The target is a HEPN domain protein from unclassified Candidatus Bathyarchaeota.

Target sequence: MMREKAFLMLKRAKRWLSPAEVELKKGHFDNVIYLCQMCVETAAKAVFTALGIDYPKEHDVSMVFRQLSQRDDLPLWFRKNVFTISATIKSLAEIRGDAAYGYERGLSPVYFKGKALDSIKAVASILNDCEKLLREIFK

Starting minibinder: SEEEEKEEKKKAVLRELFAKVNKDEGQDWTEEEIKEMAELLFELRKEKYKNMTIEEFKKYQGV

Predicted starting complex, target first:
Amino acid sequence: MMREKAFLMLKRAKRWLSPAEVELKKGHFDNVIYLCQMCVETAAKAVFTALGIDYPKEHDVSMVFRQLSQRDDLPLWFRKNVFTISATIKSLAEIRGDAAYGYERGLSPVYFKGKALDSIKAVASILNDCEKLLREIFK
Amino acid sequence: SEEEEKEEKKKAVLRELFAKVNKDEGQDWTEEEIKEMAELLFELRKEKYKNMTIEEFKKYQGV
């Protein structure tokens, strides 16, 4: 069922933040980026599933997510957050690519540390927003 | 297979890591959740990890 599947996807996404916190403490900042990217991608897809929206088989679903700002059937508080969430989806997909090839591109460990810290905070907030939305949709 | 055996040893290291964190930090993770965390992290970073010996991997993980 769409409700049950969407909530299961969010539960899975929230669970992955725990290993991200562990990797952060260990200084494995590239791993934090990968885990956060997976979290936010899964959360976005949970929202699409709840709304019956088809999405591309890609890490960067930000273009589809951005369209939610135009959905009059969604609460205003969520619609106001759509562009910020979409920017995070896009940024994490891009940073994940940078983490894979960062040495070749001259990106420093300090660059990844800051991004890892910011990403955990942003993704935790997004997961809460998505859960709140799903609970309002499926009242 | 020999490759599957190497992978399982590394996943076991990750399970030990997450189990230690669970105990030391008072987390409430179940054994199944710890297994899923280890599996997820390994599969996500498989290309990086597969060329490490088990000894190198343990050192990298701080075990």

Nothing here is measured in a lab: both the structures and the effects of mutations are computed predictions.

Q: Round 1 mutates the binder from L to R at position 41, in helix 2. How does it compare with the start?

A: It comes out far behind in the prediction. L41 rests against target E23 and N31, whereas the mutant cannot be placed reliably. A long, charged side chain may fit poorly here. The start remains the parent, meaning the best design so far.

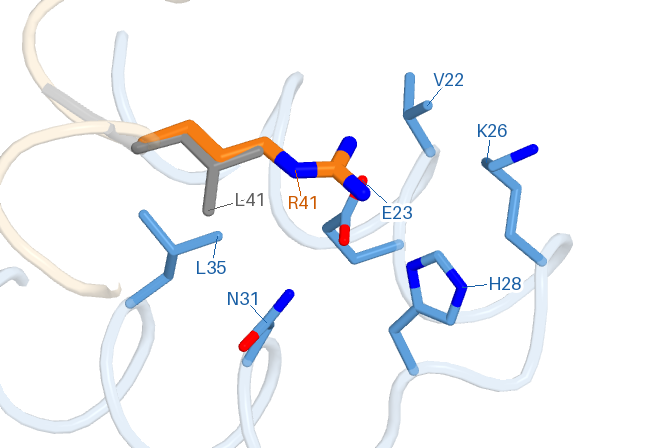
L to R at position 41, overlaid on the parent's pose near target E23, N31 and L35, with the old side chain gray, the new one orange and target residues blue. Here and below, any dashes link polar atoms that lie close in one sampled model; only those that persist from model to model count as bonds in the text.

Q: What does Y to L at position 60, in helix 3, do?

A: Computed binding stays about level, and the parent stands. Leucine loses the backbone hydrogen bond to target H28 but still lies against that residue, suggesting that the tyrosine ring is dispensable.

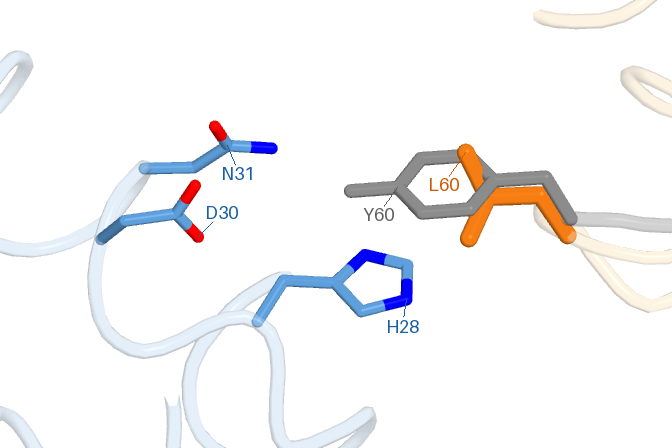
Y to L at position 60, beside target H28, D30 and N31.

Q: How does E to Y at position 25, in helix 1, fare?

A: It is predicted to boost binding greatly. The salt bridge to target K25 becomes a hydrogen bond, and the ring covers target S18 and V22, probably burying surface that glutamate cannot. Nearby, binder F18 and V21 leave target V22 for target W16 and S18, respectively. This mutant becomes the parent.

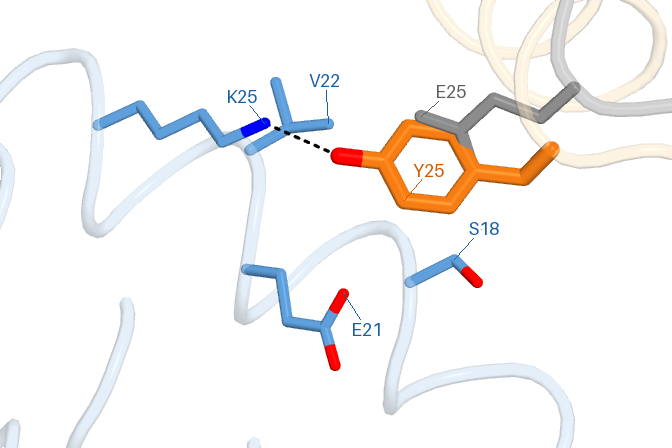
E to Y at position 25 near target S18, V22 and K25, with the old binder overlaid on the new pose.

Q: Round 4 tries K to R at position 48, in helix 2. What happens?

A: Computed binding goes down, so the mutation is dropped. Either side chain forms a salt bridge with target D30, and binder V21 gains contact with target P19. These contacts do not explain the decline.

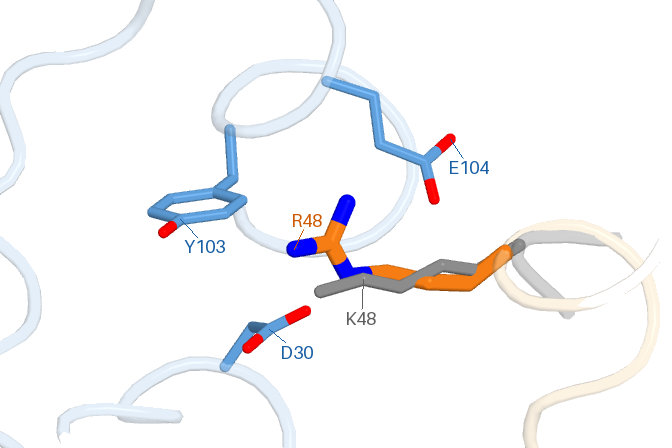
K to R at position 48, with target D30, Y103 and E104.

Q: What about E to N at position 47, also in helix 2?

A: The prediction hardly moves, and the parent is kept. Neither residue touches the target consistently, which may be why removing the charge matters little.

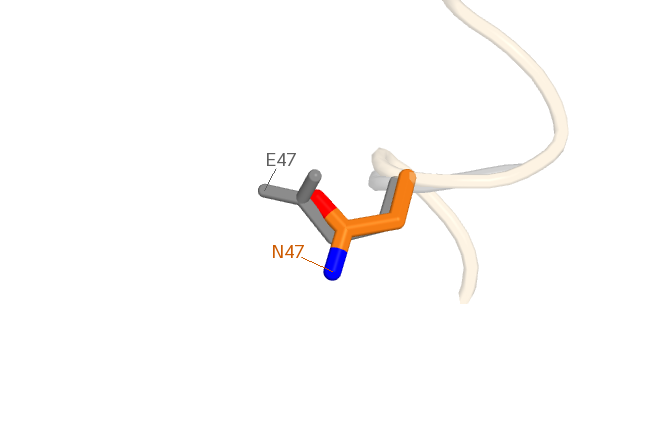
E to N at position 47, with no target residue near enough to draw.

Q: What follows from Q to E at position 61, in helix 3?

A: This is predicted to diminish binding sharply, and the parent stays. Q61 has a backbone hydrogen bond to target K26, but the mutant has no dependable placement. Repulsion from nearby target E23 is one possible cause.

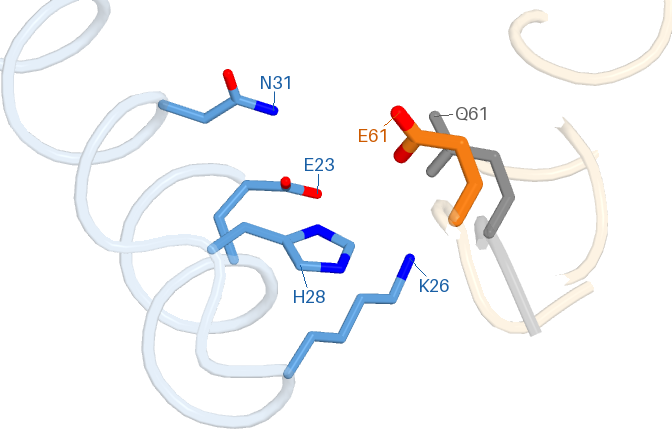
Q to E at position 61, overlaid on the parent's pose by target E23 and K26.

Q: Round 7 makes M to I at position 37, in helix 2. How does it do?

A: It comes out far behind in the prediction and is discarded. Isoleucine keeps methionine's contacts with target R15 and W16 and adds P19, yet binder F18 loses target W16, and binder V21 and Y25 lose target S18. The branched side chain may disturb how helix 1 sits.

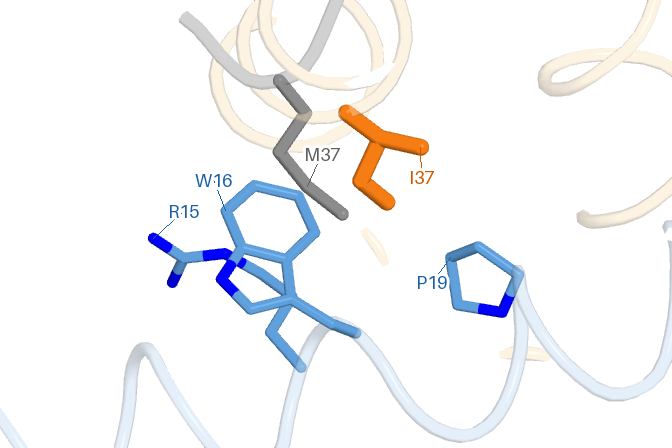
M to I at position 37, against target R15, W16 and P19.

Q: Round 8 combines L to F at position 44, R to V at 45 and K to R at 48 in helix 2 with Q to F at 61 in helix 3. What is the result?

A: Computed binding goes up, and all four mutations enter the parent. F44 keeps target Y34 and extends to A99 and A100. V45 gives up arginine's bonds to target D30, N31 and Y34. R48 retains the salt bridge to target D30, lies against Y103, and hydrogen bonds to N31 and the A99 backbone. F61 adds contact with target E23.

Perhaps R48, unfavorable alone, now uses room vacated by R45, but no single mutation can be credited.

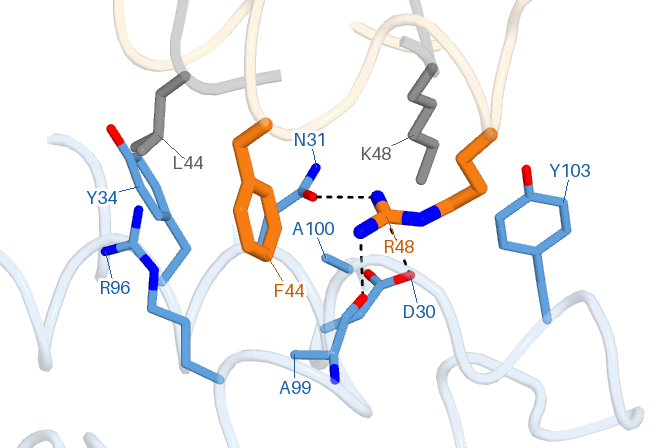
L to F at position 44 and K to R at 48, among target D30, Y34, A99 and Y103.

Q: Within helix 2, what comes of E to L at position 33, L to G at 40, F to L at 44 and Y to W at 49?

A: Computed binding goes down steeply, leaving the parent in place. Binder E33 pairs with target R15, L40 and F44 cover target W16 and Y34, and Y49 only grazes the surface. The mutant has no trustworthy pose, so the damage cannot be traced.

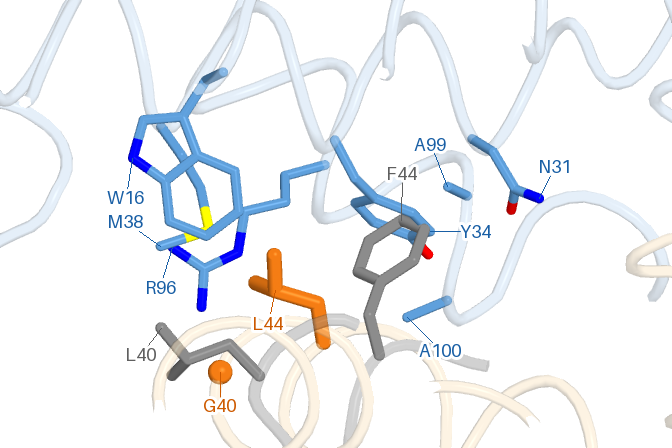
F to L at position 44 and L to G at 40, near target W16, Y34 and A100.

Q: Round 10 joins Y to S at position 25 in helix 1 with E to T at 36, E to W at 47 and R to F at 48 in helix 2. Where does it land?

A: Far behind in the prediction, so the parent holds. The mutations remove the ring over target S18 and V22 and the charges that pair with target R12, R15 and D30. They also replace E47, which now has a backbone hydrogen bond to target Y103. No reliable arrangement emerges to show which matters most.

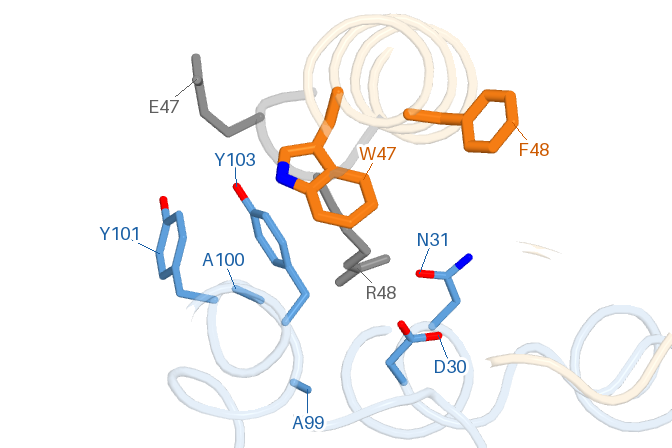
R to F at position 48 and E to W at 47, overlaid on the parent's pose near target D30 and Y103.

Q: What is the effect of L to F at position 41, in helix 2?

A: Predicted binding is essentially unchanged, and L41 stays. Leucine touches target Y34, while phenylalanine also reaches N31 and L35. The site seems to accept a larger hydrophobic group without rewarding it.

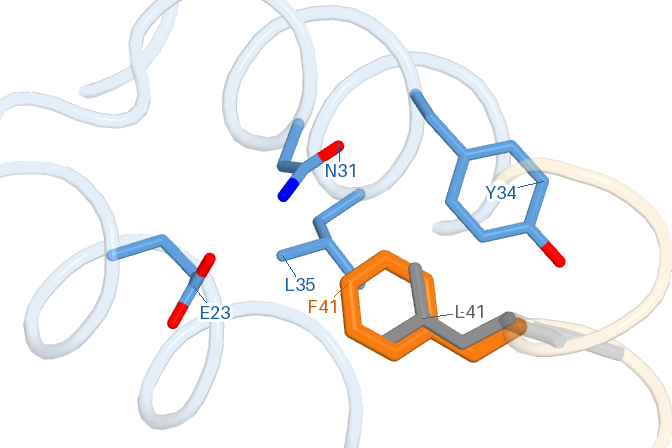
L to F at position 41, beside target N31, Y34 and L35.

Q: Round 12 brings K to E at position 35, L to G at 40, R to K at 48 and Y to H at 60, across helices 2 and 3. How does it compare?

A: It roughly ties in the prediction, so the parent continues. Binder position 35 has no lasting contact either way. G40 loses target W16 but keeps the backbone hydrogen bond to Y34. K48 preserves arginine's bonds to target D30, N31 and A99, and H60 still holds target H28. Those preserved contacts may explain the tolerance.

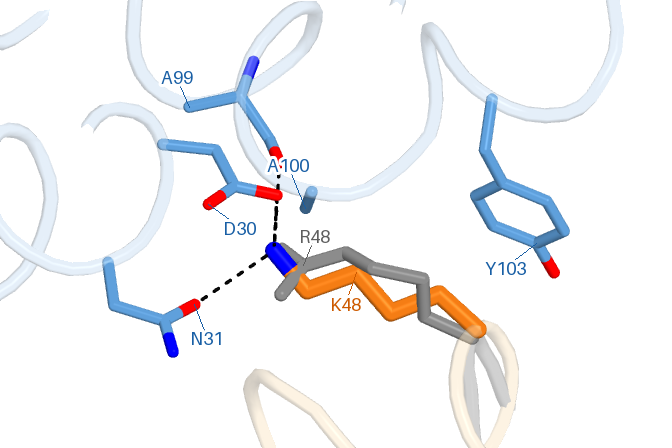
R to K at position 48, with target D30, N31, A99 and Y103.

Q: Across all three helices, what do Y to K at position 25, L to E at 40, R to K at 48 and Y to K at 60 do?

A: Together they are predicted to diminish binding and are not kept. K25 still covers target S18 and V22, and E40 still meets target W16, but the binder shifts. K60 leaves target H28 and pairs with D30, while K48 trades arginine's network for contact with target A100. Lysine held that network in round 12, so its role appears to depend on the accompanying mutations.

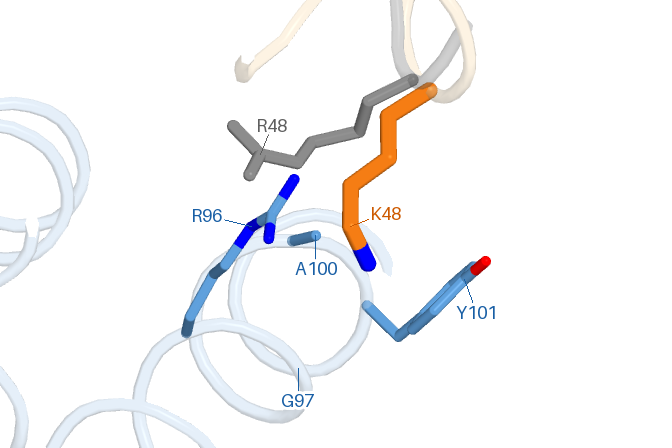
R to K at position 48 near target R96 and A100, with the old binder overlaid on the new pose.

Q: Round 14 has L to Y at position 17 in helix 1, plus L to D at 40, F to N at 44 and R to L at 48 in helix 2. What happens?

A: Computed binding goes far down, and the parent is retained. Y17 and N44 gain hydrogen bonds to target E23 and R96, respectively, and D40 stays on target W16. However, the ring against target Y34, A99 and A100 is gone, and L48 cannot pair with target D30. The new bonds seem a poor exchange.

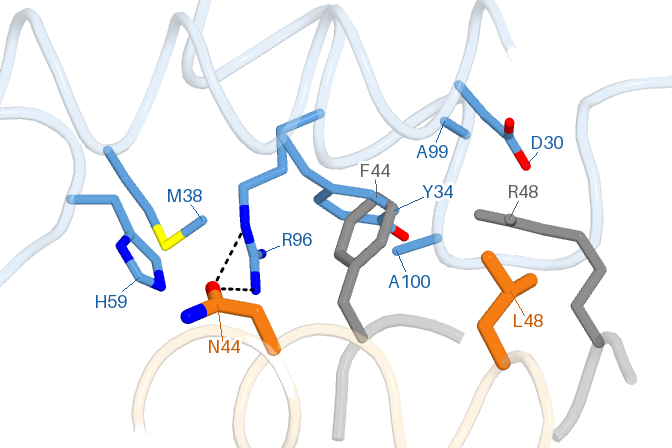
R to L at position 48 and F to N at 44, among target D30, Y34 and R96.

Q: How does F to M at position 61, in helix 3, turn out?

A: It is about even in the prediction, and F61 remains. Methionine loses contact with target E23 but keeps the backbone hydrogen bond to K26, so the ring appears to add little.

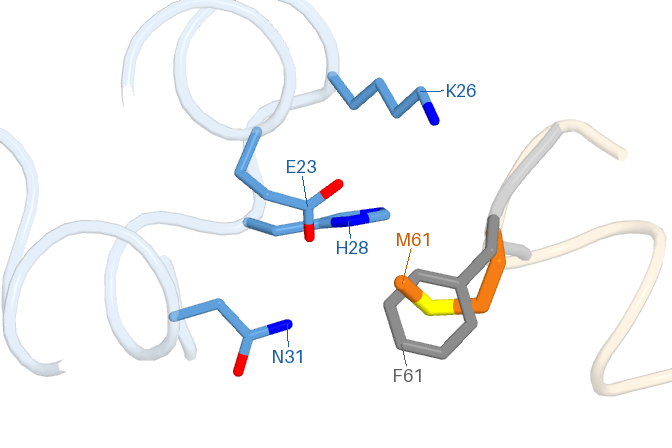
F to M at position 61, beside target E23 and K26.

Q: From helix 2 to the end of the chain, what results from E to D at position 36, Y to Q at 49, F to K at 61 and G to E at 62?

A: The set is predicted to diminish binding greatly and is dropped. In the parent, E36 pairs with target R12 and R15, F61 meets target E23 and K26, and binder Y49 and G62 make only glancing contact. Shorter aspartate might miss the arginines, but the mutant's placement is too uncertain to tell.

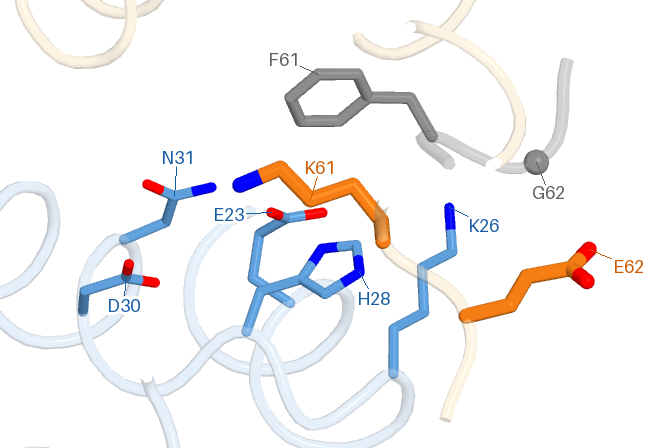
F to K at position 61 and G to E at 62, overlaid on the parent's pose near target E23, K26 and H28.

Q: Round 17 tries L to M at position 41, R to Y at 48, Y to R at 49 and Y to R at 60, in helices 2 and 3. How does it fare?

A: It comes out far behind in the prediction, so the parent stays. M41 spreads from target Y34 to L35 and M38. R49 and R60 take over pairing with target D30, while Y48 moves to target R96 and G97. The binder shifts and loses its salt bridge to target K11. Simply supplying D30 with positive partners seems insufficient.

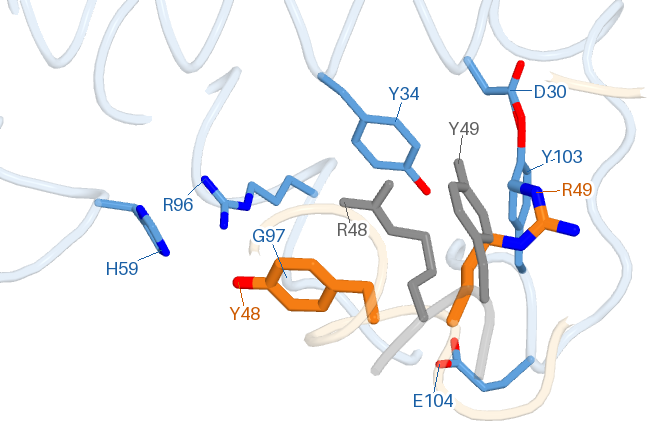
R to Y at position 48 and Y to R at 49 near target D30, R96 and Y103, with the old binder overlaid on the new pose.

Q: In the same helices, what about L to E at position 40, L to F at 41, F to W at 44 and Y to K at 60?

A: Computed binding goes down, and none is carried forward. E40 gains a salt bridge to target R15, and F41 and W44 both reach target N31. Yet binder positions 47, 60 and 61 lose backbone hydrogen bonds to target Y103, H28 and K26. The added bulk may unsettle the fit, though the cause is not isolated.

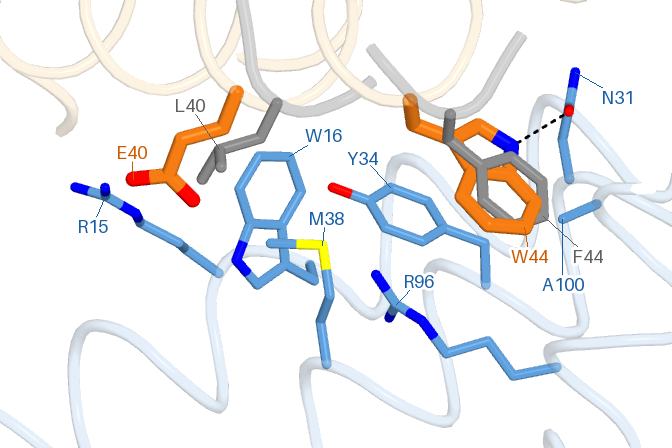
F to W at position 44 and L to E at 40, with target R15, W16, N31 and Y34.

Q: What does M to Y at position 37, in helix 2, do?

A: It is predicted to diminish binding severely, so M37 stays. Tyrosine keeps the contacts with target R15 and W16 and hydrogen bonds to R15, but binder E36 loses its salt bridge to that arginine. As with isoleucine, a less flexible side chain may disrupt its neighbors.

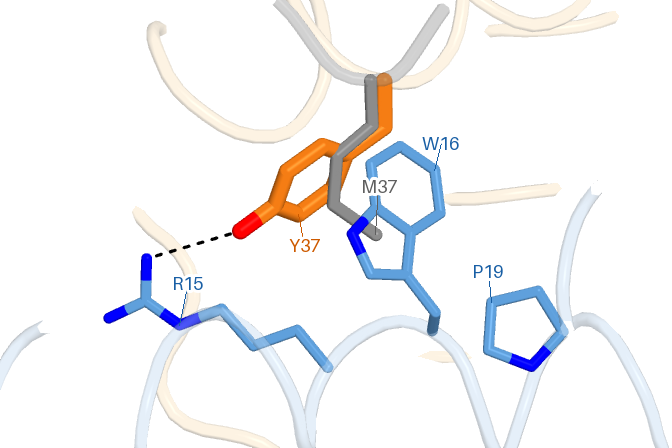
M to Y at position 37, against target R15, W16 and P19.

The best design is the parent from round 8, far ahead of the start in the prediction and with a confidently modelled interface. It carries E to Y at position 25, L to F at 44, R to V at 45, K to R at 48 and Q to F at 61.

Final sequence: SEEEEKEEKKKAVLRELFAKVNKDYGQDWTEEEIKEMAELLFEFVKERYKNMTIEEFKKYFGV

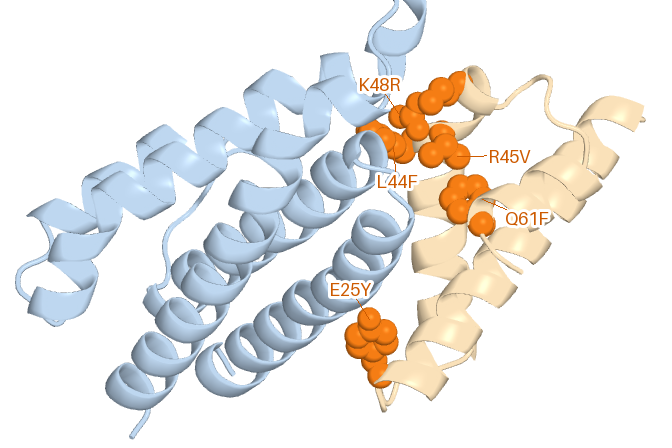
The final complex, with the target pale blue, the binder pale orange and side chains that differ from the start as orange spheres.

Against this target, the predictions favor tyrosine at binder position 25, covering target S18 and V22 alongside the hydrophobic binder residues F18 and V21. They favor flexible methionine at 37 against target R15 and W16, and leucine or phenylalanine at 41. Binder F44, V45, R48 and F61 are favored as a group, placing a ring on target Y34 and a long positive side chain by target D30. Acidic binder residues at 28, 33 and 36 face target K11, R12 and R15, though none is tested alone.

Binder positions 60 and 61 tolerate the uncharged replacements tried. The predictions argue against arginine at 41, glutamate at 61, isoleucine or tyrosine at 37, and combinations that take position 48 away from target D30, even when they add contacts elsewhere.